Redesigning a minibinder against RecX

The target is the regulatory protein RecX from Hydrocarboniphaga.

Target sequence: MRQRNKPPLETPQARDTALRLLGRREHSARELKSKLRARGLESDDADQVVDGLAEQGWQSDDRYAEMLVRSRIGQGHGPLRIEAEMRMAGIDADVIRATLDAAGEDWDAVARRVWQRHFREPATSMAERQKQYRYLMGRGFDGGTIARVLQHDPEDD

Starting minibinder: MSEEALREFKAAQRARFAAFLEESLRKYGDDDDSEMSKEDAEEQYDKDVAEFWAEMQRRKKEFLAQQ

Folding the sequences together gives this model.
């Protein structure tokens, strides 16, 4: 009773599909398996295909994590949002930490650049200061970073 | 104010924010298969952030009122 308009993926087709996806960008193992299952591959077969591709070096959680960090920094995201994204992608906590440490990013500088692009001027009121804090928080920066960029501790409001 | 109570409150707020970020990724995070445009997703996310911020401020007021 699992008929569809298109036949479900089979293992040989699944490997080619997975390689095509990886050719577009890196994928975490979890994301790649999920995409294969969404195309109709049975879970055990999706695991087998992706585990094989990982063993052969075609798929790498480490490369996915490295790509994600650079991409999201370029989009103006802070480390808390990037960490959440890596966690949801199934990246091990020690890989997340190692990837962020290896990036060596100056998060104050990233947050200041984001702030300069969107606000350009220091807040002149409590309401504006809270608006600026809220924006940077939504980008994923922690309170310490935001306080340093805004030159004010938002907990004092 | 108890230093322990403040530390516990801050930890709780941090945990709530982490949960908010994860939920936002579930709602808006998959651009490959998204029914929503990137612009629409970002707009809705900004609205969600404003609501979350208001809730954080409400909890802060409640915490301070109990001290």
């Amino acid at each position: 009773m699992r008929q569809r308009n298109k036949p479900p993926l089979e293992t040989p087709q699944a490997r080619d599909t997975a390689l095509r996806l990886l050719g577009r960008r890196e994928h975490s193992a979890r994301e790649l398996k999920s995409k294969l299952r969404a195309r109709g591959l049975e879970s055990d077969d999706a695991d087998q295909v992706v585990d094989g591709l990982a063993e052969q070096g075609w798929q790498s959680d480490d490369r996915y994590a490295e790509m994600l960090v650079r991409s999201r920094i370029g989009q103006g995201h802070g480390p808390l949002r990037i960490e959440a994204e890596m966690r949801m992608a199934g990246i091990d906590a020690d890989v997340i930490r190692a990837t962020l440490d290896a990036a060596g990013e100056d998060w104050d500088a990233v947050a200041r650049r984001v702030w300069q692009r969107h606000f350009r001027e220091p807040a002149t009121s409590m309401a504006e200061r809270q608006k600026q804090y809220r924006y940077l928080m939504g980008r994923g920066f922690d309170g310490g970073t935001i306080a340093r960029v805004l030159q004010h501790d938002p907990e004092d409001d | 104010m108890s230093e322990e109570a403040l530390r516990e409150f801050k930890a709780a707020q941090r945990a709530r924010f982490a949960a908010f970020l994860e939920e936002s990724l579930r709602k808006y995070g998959d651009d490959d298969d998204s029914e929503m445009s990137k612009e629409d997703a970002e707009e809705q996310y900004d609205k969600d952030v404003a609501e979350f911020w208001a809730e954080m401020q409400r909890r802060k007021k409640e915490f301070l009122a109990q001290q």

All structures and binding outcomes here are computed predictions, not experimental measurements.

The first variant combines p.Ala50Gln, p.Phe52Met and p.Trp53Gln, and is predicted to be neutral. In the binder's second helix, Gln53 gives up tryptophan's packing on target Tyr133 but hydrogen-bonds to target Gln130. Gln50 and Met52 settle against target Arg134 and Met137, perhaps compensating for the lost ring. The starting design remains the baseline.

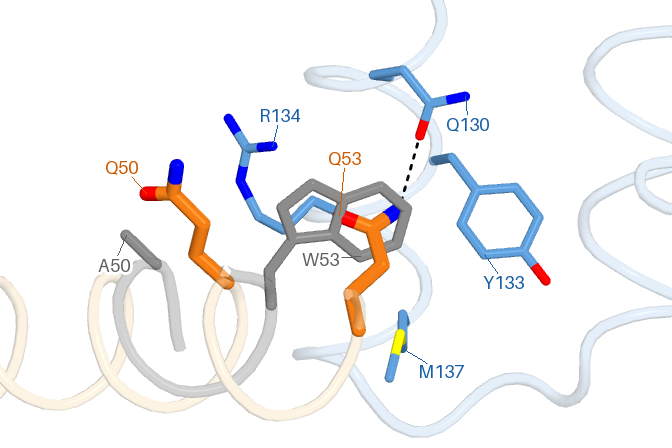
p.Trp53Gln and p.Ala50Gln near target Gln130, Tyr133, Arg134 and Met137, with old side chains gray, new ones orange and target residues blue. The close-ups each come from a single predicted structure, whose polar contacts are dashed; the description keeps to bonds found in a majority of the models.

With p.Leu21Trp and p.Met56Ile, the design scores far below the baseline. Trp21, in the first helix, reaches beyond target Leu80 to Arg81 and Gly140, but binder Phe17 loses Leu80, suggesting crowding. The branched Ile56 also drops methionine's contact with target Met137.

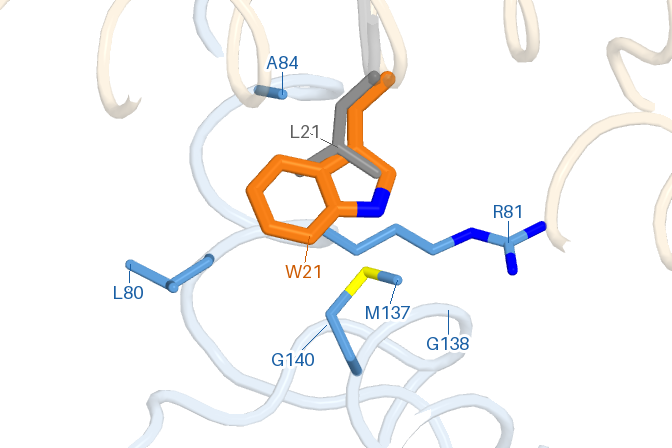
p.Leu21Trp beside target Leu80, Arg81 and Gly140.

The pair p.Glu22Leu and p.Asp30Tyr ranks higher and becomes the baseline. Leu22 trades a salt bridge to target Arg87 for packing across Ala84, Arg87 and Met88, while Tyr30, in the binder's loop, grazes that methionine. Nonpolar cover may suit this patch better than a charge pair.

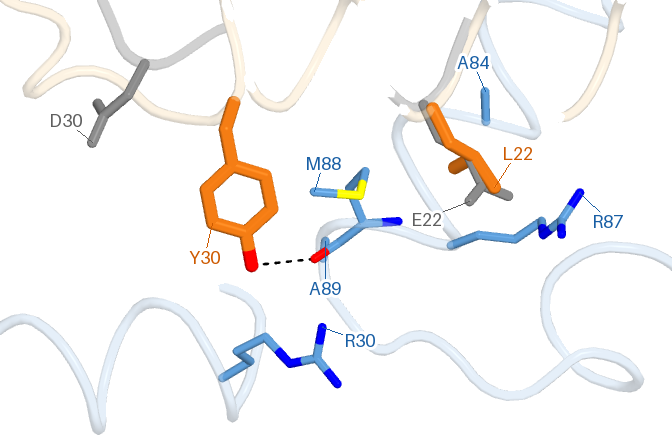
p.Glu22Leu and p.Asp30Tyr near target Ala84, Arg87 and Met88.

Next come p.Tyr30Leu, p.Asp31Arg and p.Tyr45Asn, and the modelled interface deteriorates sharply. Little changes at the two loop positions, but Asn45 loses tyrosine's packing on target Arg81 and Gly138 and its hydrogen bond to the Gly138 backbone. Binder Glu42 loses its salt bridges too. The missing ring is the likeliest cause.

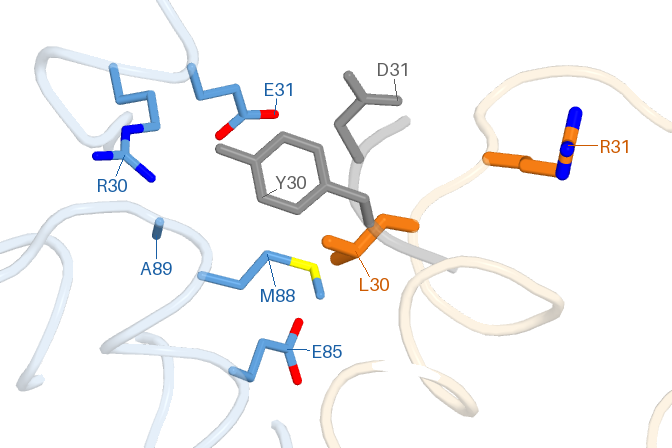
p.Tyr30Leu and p.Asp31Arg with target Glu31, Glu85 and Met88.

Together, p.Arg26Val and p.Trp53Lys rank far lower, and no reliable binding mode emerges. Arg26 had rested on target Met88, and Trp53 on the helix spanning target Gln130 to Met137. A lysine there could be repelled by target Arg134, though this is conjecture.

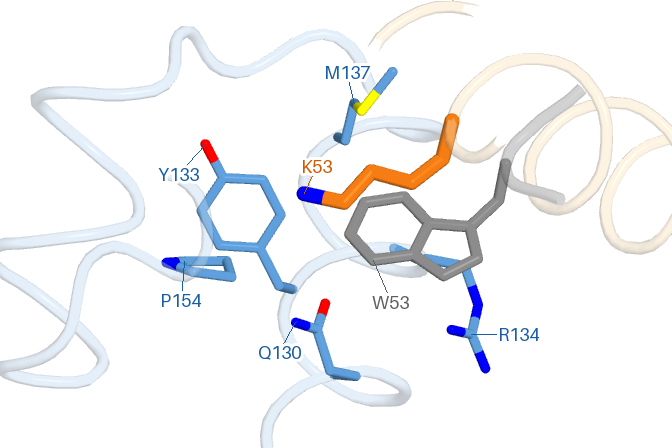
p.Trp53Lys with target Gln130, Tyr133, Arg134 and Met137.

The combination of p.Phe17Gln, p.Ser34Gly and p.Trp53Phe is predicted to be beneficial and is carried forward. Gln17 keeps the packing on target Leu80 and Met137 and adds what phenylalanine cannot: hydrogen bonds to the backbone of Met137 and Phe141. Gly34 bonds through its own backbone to target Arg81, and Phe53 adds target Pro154 and Glu155 to tryptophan's partners. The binder also shifts, pairing its Arg14 with target Asp142, so no single change can claim the gain.

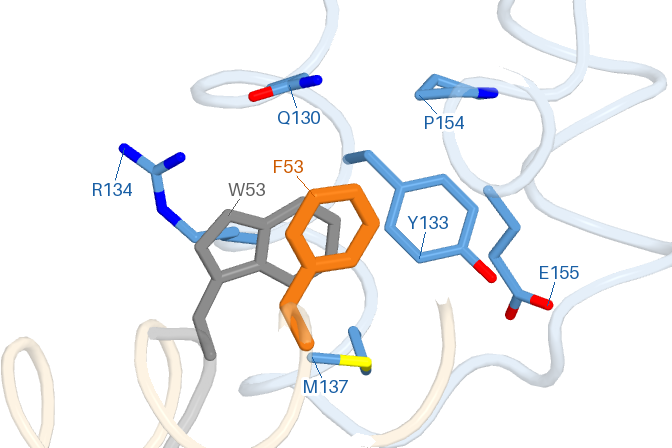
p.Trp53Phe among target Tyr133, Arg134, Met137, Pro154 and Glu155.

A variant carrying p.Leu22Gln, p.Tyr45Lys and p.Lys60Leu scores far below the baseline. Gln22 loses target Ala84, Lys45 replaces the contact with target Gly138 with a positive charge near Arg81, and Leu60 forfeits salt bridges to target Asp153 and Asp156. Each is a plausible cost.

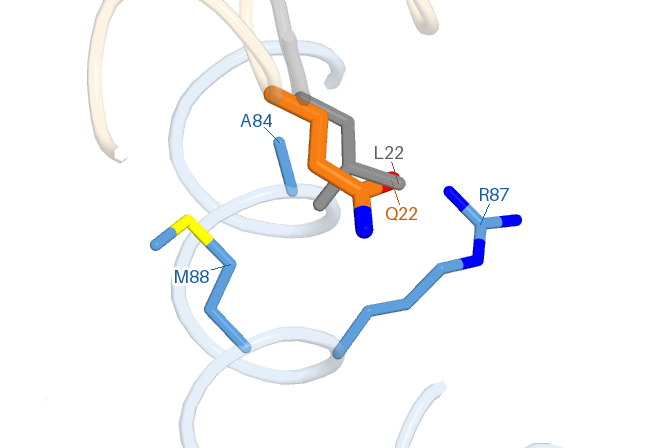
p.Leu22Gln beside target Ala84, Arg87 and Met88.

Introducing p.Val49Glu, p.Phe53Trp and p.Gln57Arg is predicted to be strongly deleterious, leaving the binder without a trustworthy placement. Val49 had packed on target Arg134, and Gln57 had bonded to the backbone of target Pro154. Tryptophan was accommodated in earlier baselines, so suspicion leans toward the new charges, although it may fit the shifted arrangement less well.

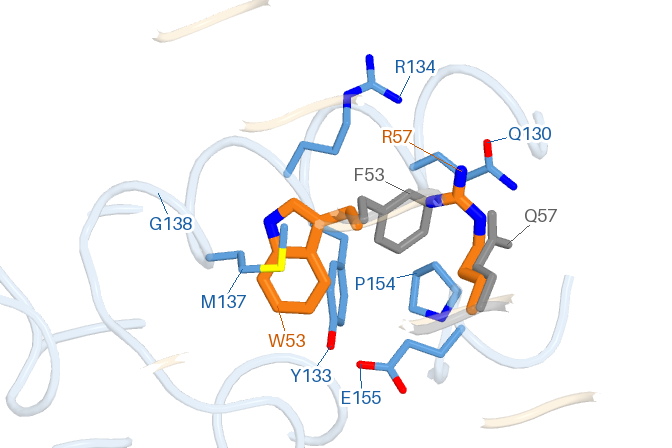
p.Phe53Trp and p.Gln57Arg, laid onto the earlier design's pose, near target Arg134, Pro154 and Glu155.

With p.Glu35Asp and p.Phe53Ala, the design ranks about level, and the baseline stands. The shorter Asp35 loses its links to target His77 and Arg139, while Ala53 retains only target Tyr133, Arg134 and Met137. Binder Gln13 gains a hydrogen bond to target Glu155, but the contacts do not really explain this tolerance.

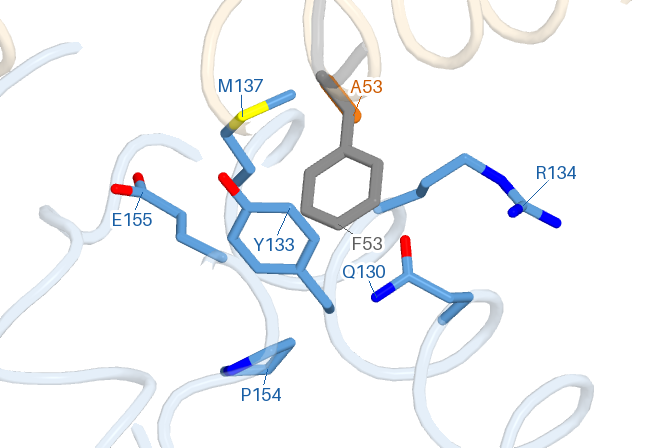
p.Phe53Ala facing target Tyr133, Arg134 and Met137.

The changes p.Gln17Arg, p.Arg26Tyr and p.Gln57Arg rank far lower. Tyr26 still meets target Met88, and Arg57 moves its backbone bond from target Pro154 to Asp157. Arg17 gains a bond to target Tyr133 but loses the one to Met137, and binder Arg14 leaves target Leu80 and Asp142. A second arginine so close may displace it.

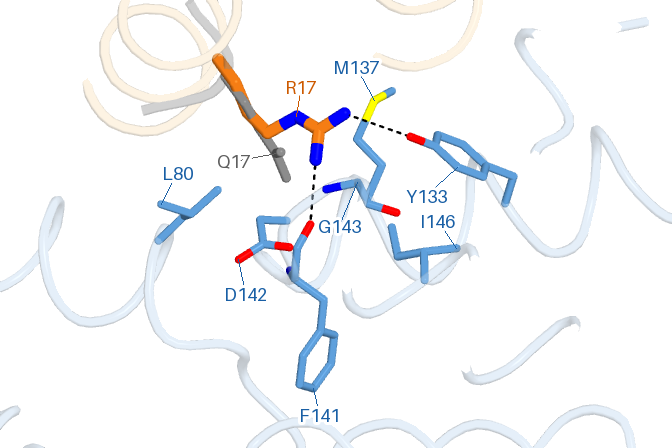
p.Gln17Arg among target Leu80, Tyr133, Met137 and Phe141.

After p.Leu25Phe and p.Phe52Tyr, the modelled interface deteriorates. Tyr52 keeps target Met137, and Phe25 adds target Arg81 to leucine's partners. However, binder Tyr30 comes away from target Glu85 and Met88, and binder Glu35 loses its salt bridge to Arg139. The larger ring at 25 may disturb the loop.

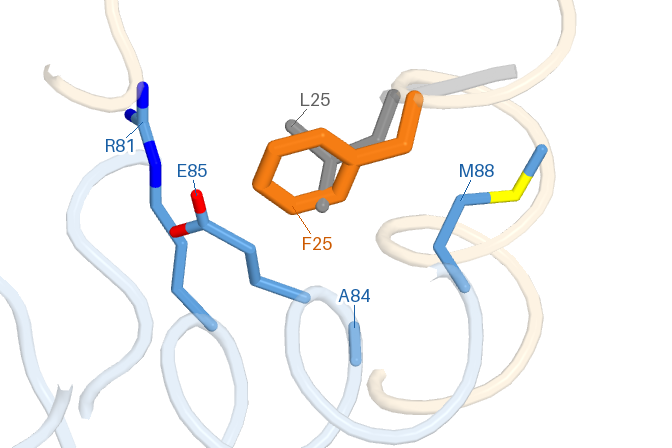
p.Leu25Phe against target Arg81, Ala84, Glu85 and Met88.

Pairing p.Leu21Arg with p.Phe53Met scores far below the baseline. Arg21 loses the packing on target Arg81, and Met53 covers less than phenylalanine did. The binder shifts, taking its Arg14 and Gln17 off target Leu80. Since even alanine was tolerated at 53, the charge at 21 is the stronger suspect.

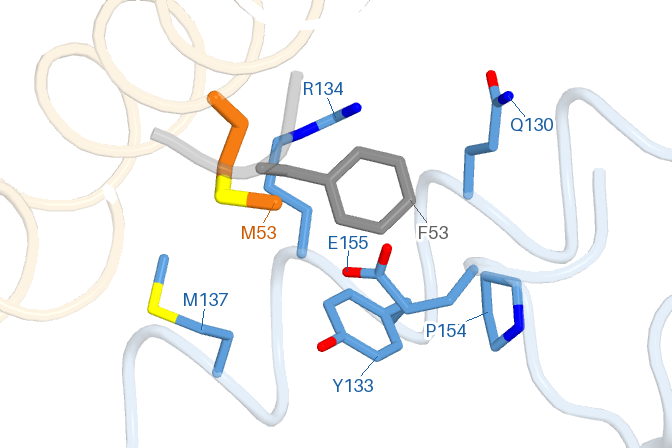
p.Phe53Met near target Tyr133, Arg134 and Met137.

With p.Asp32Glu and p.Gln44Phe, the modelled interface improves, giving a new baseline. Glu32 keeps aspartate's salt bridge to target Arg25 and backbone bond to Arg72, and still sits near the like-charged target Glu31. Phe44 turns an idle position into packing on target Gly138, where the absence of a side chain lets a ring lie close. Binder Asp33 and Glu35 now engage target Gln75, although Tyr45 loses its hydrogen bond.

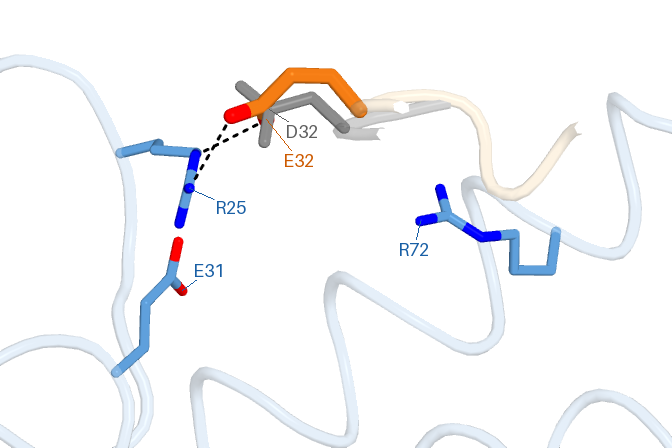
p.Asp32Glu with target Arg25, Glu31 and Arg72.

The neighboring changes p.Gln17Val and p.Ala18Val rank far lower, with no dependable bound arrangement. Valine cannot make glutamine's side-chain hydrogen bonds, and Ala18 had only brushed target Leu80. Adjacent beta-branched residues may also weaken the helix.

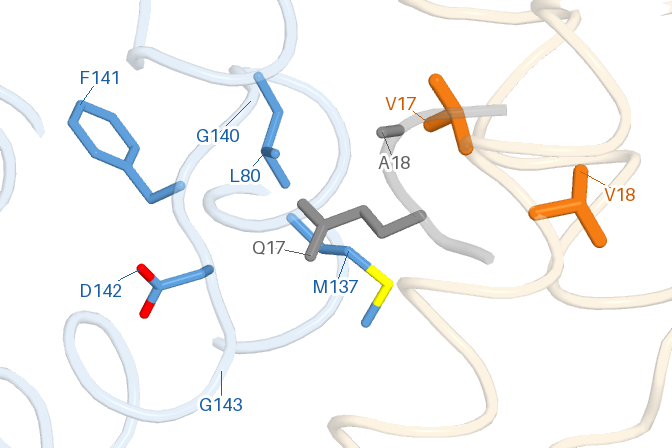
p.Gln17Val and p.Ala18Val near target Leu80, Met137 and Phe141.

In the loop, p.Glu32Lys and p.Glu35Asp are predicted to be strongly deleterious. Both positions lose their hold on the target, as do binder Asp33 and Gly34, and Phe44 leaves target Gly138. Asp35 was tolerated in an earlier variant, which points toward the charge reversal facing target Arg25.

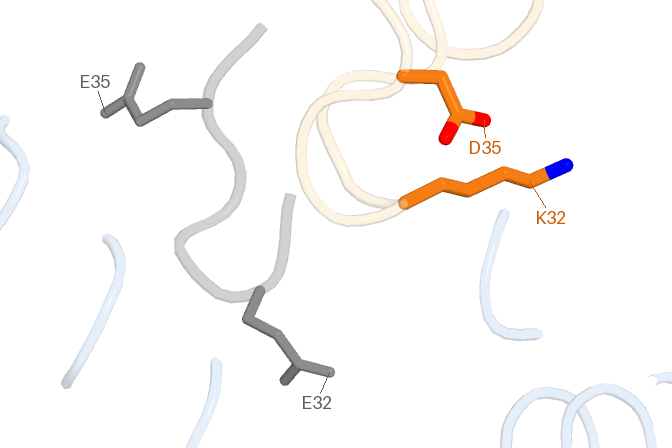
p.Glu35Asp and p.Glu32Lys, with the old binder laid onto the new pose and no target residue close enough to draw.

The swaps p.Leu22Phe and p.Phe52Leu come out neutral and are not kept. Phe22 loses target Ala84 but still covers Arg87 and Met88, while Leu52 stays on target Met137. Both sites seem to accept different nonpolar shapes.

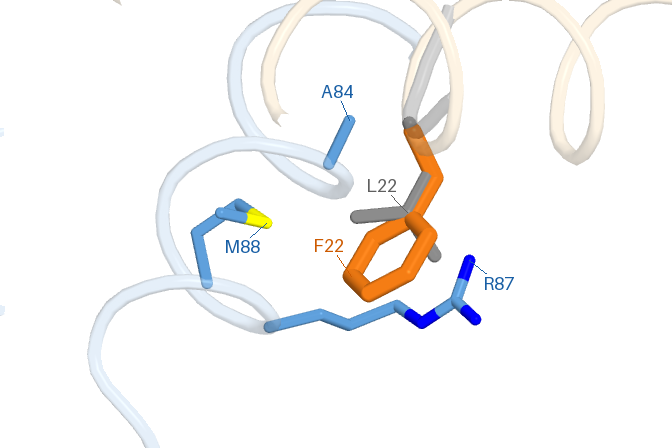
p.Leu22Phe beside target Ala84, Arg87 and Met88.

Combining p.Leu22Glu with p.Glu35Pro ranks lower. Glu22 restores the original salt bridge to target Arg87 but loses Ala84. Pro35 cannot replace glutamate's bonds to target Gln75, His77 and Arg139, and nearby loop contacts disappear. Either change could be responsible.

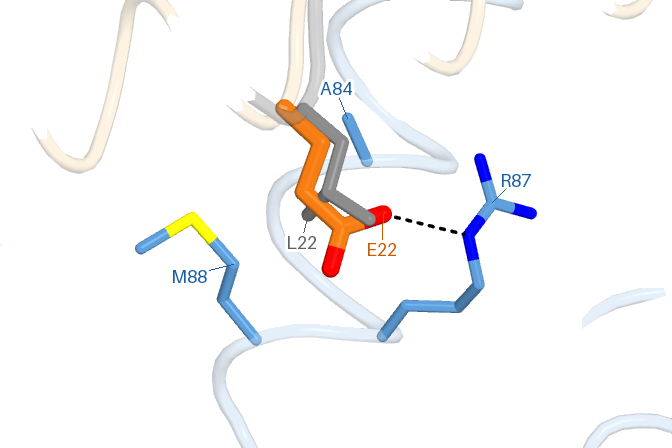
p.Leu22Glu with target Ala84, Arg87 and Met88.

A variant with p.Glu32Asn, p.Glu35Val and p.Phe53Leu scores far below the baseline. Stripped of these two negative charges, the loop loses target Arg25, Arg139 and its partners at Gln75 and Arg81. Leu53 also relinquishes target Met137, Pro154 and Glu155. The loop's release echoes the Lys32 variant, suggesting that an acid at 32 helps anchor it.

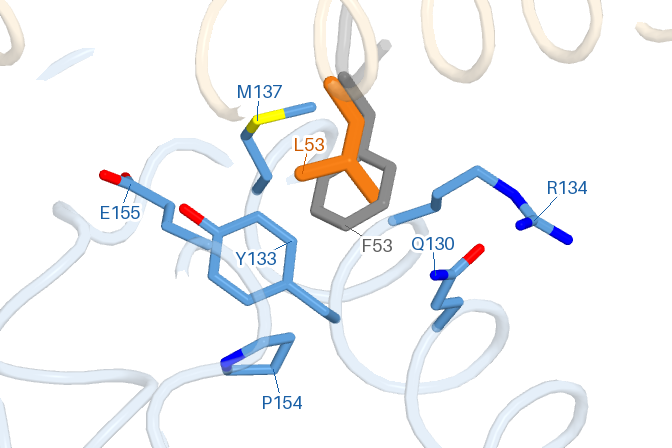
p.Phe53Leu near target Gln130, Tyr133 and Arg134.

The best design overall carries p.Phe17Gln, p.Glu22Leu, p.Asp30Tyr, p.Asp32Glu, p.Ser34Gly, p.Gln44Phe and p.Trp53Phe. It ranks far above the start, with a confidently predicted interface.

Final sequence: MSEEALREFKAAQRARQAAFLLESLRKYGYDEDGEMSKEDAEEFYDKDVAEFFAEMQRRKKEFLAQQ

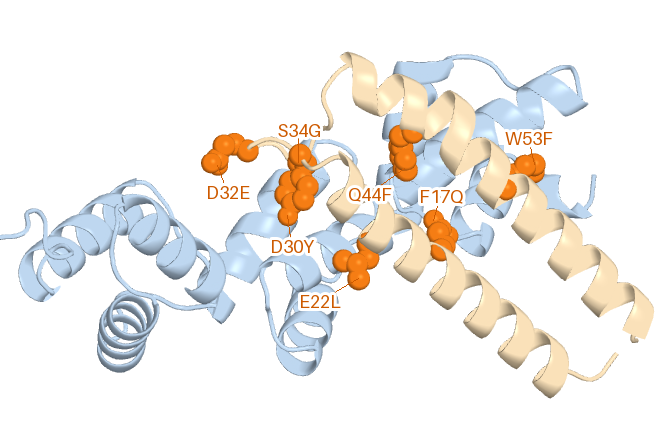
The final complex, with the target pale blue, the binder pale orange and side chains that differ from the start as orange spheres.

Because changes always came in groups, preferences at single positions are inferences. On the first helix, the predictions favor Gln17 bonding to the target backbone at Met137 and Phe141, Arg14 paired with target Asp142, leucines at 21 and 25, and a nonpolar residue at 22, covering the target from Leu80 to Met88. In the loop, they favor an acid at 32 facing target Arg25, with Gly34 and Glu35 engaging target Arg81 and Arg139.

On the second helix, they favor aromatic rings at 44 and 45 over target Gly138, nonpolar residues at 49 and 52 against target Arg134 and Met137, and Gln57 and Lys60 along the target's acidic tail. Phe53 makes broad contact, though smaller residues can be tolerated there. The predictions disfavor variants that add bulk at 21 or 25, remove the ring at 45, or place positive charge at 17, 21, 32, 45, 53 or 57.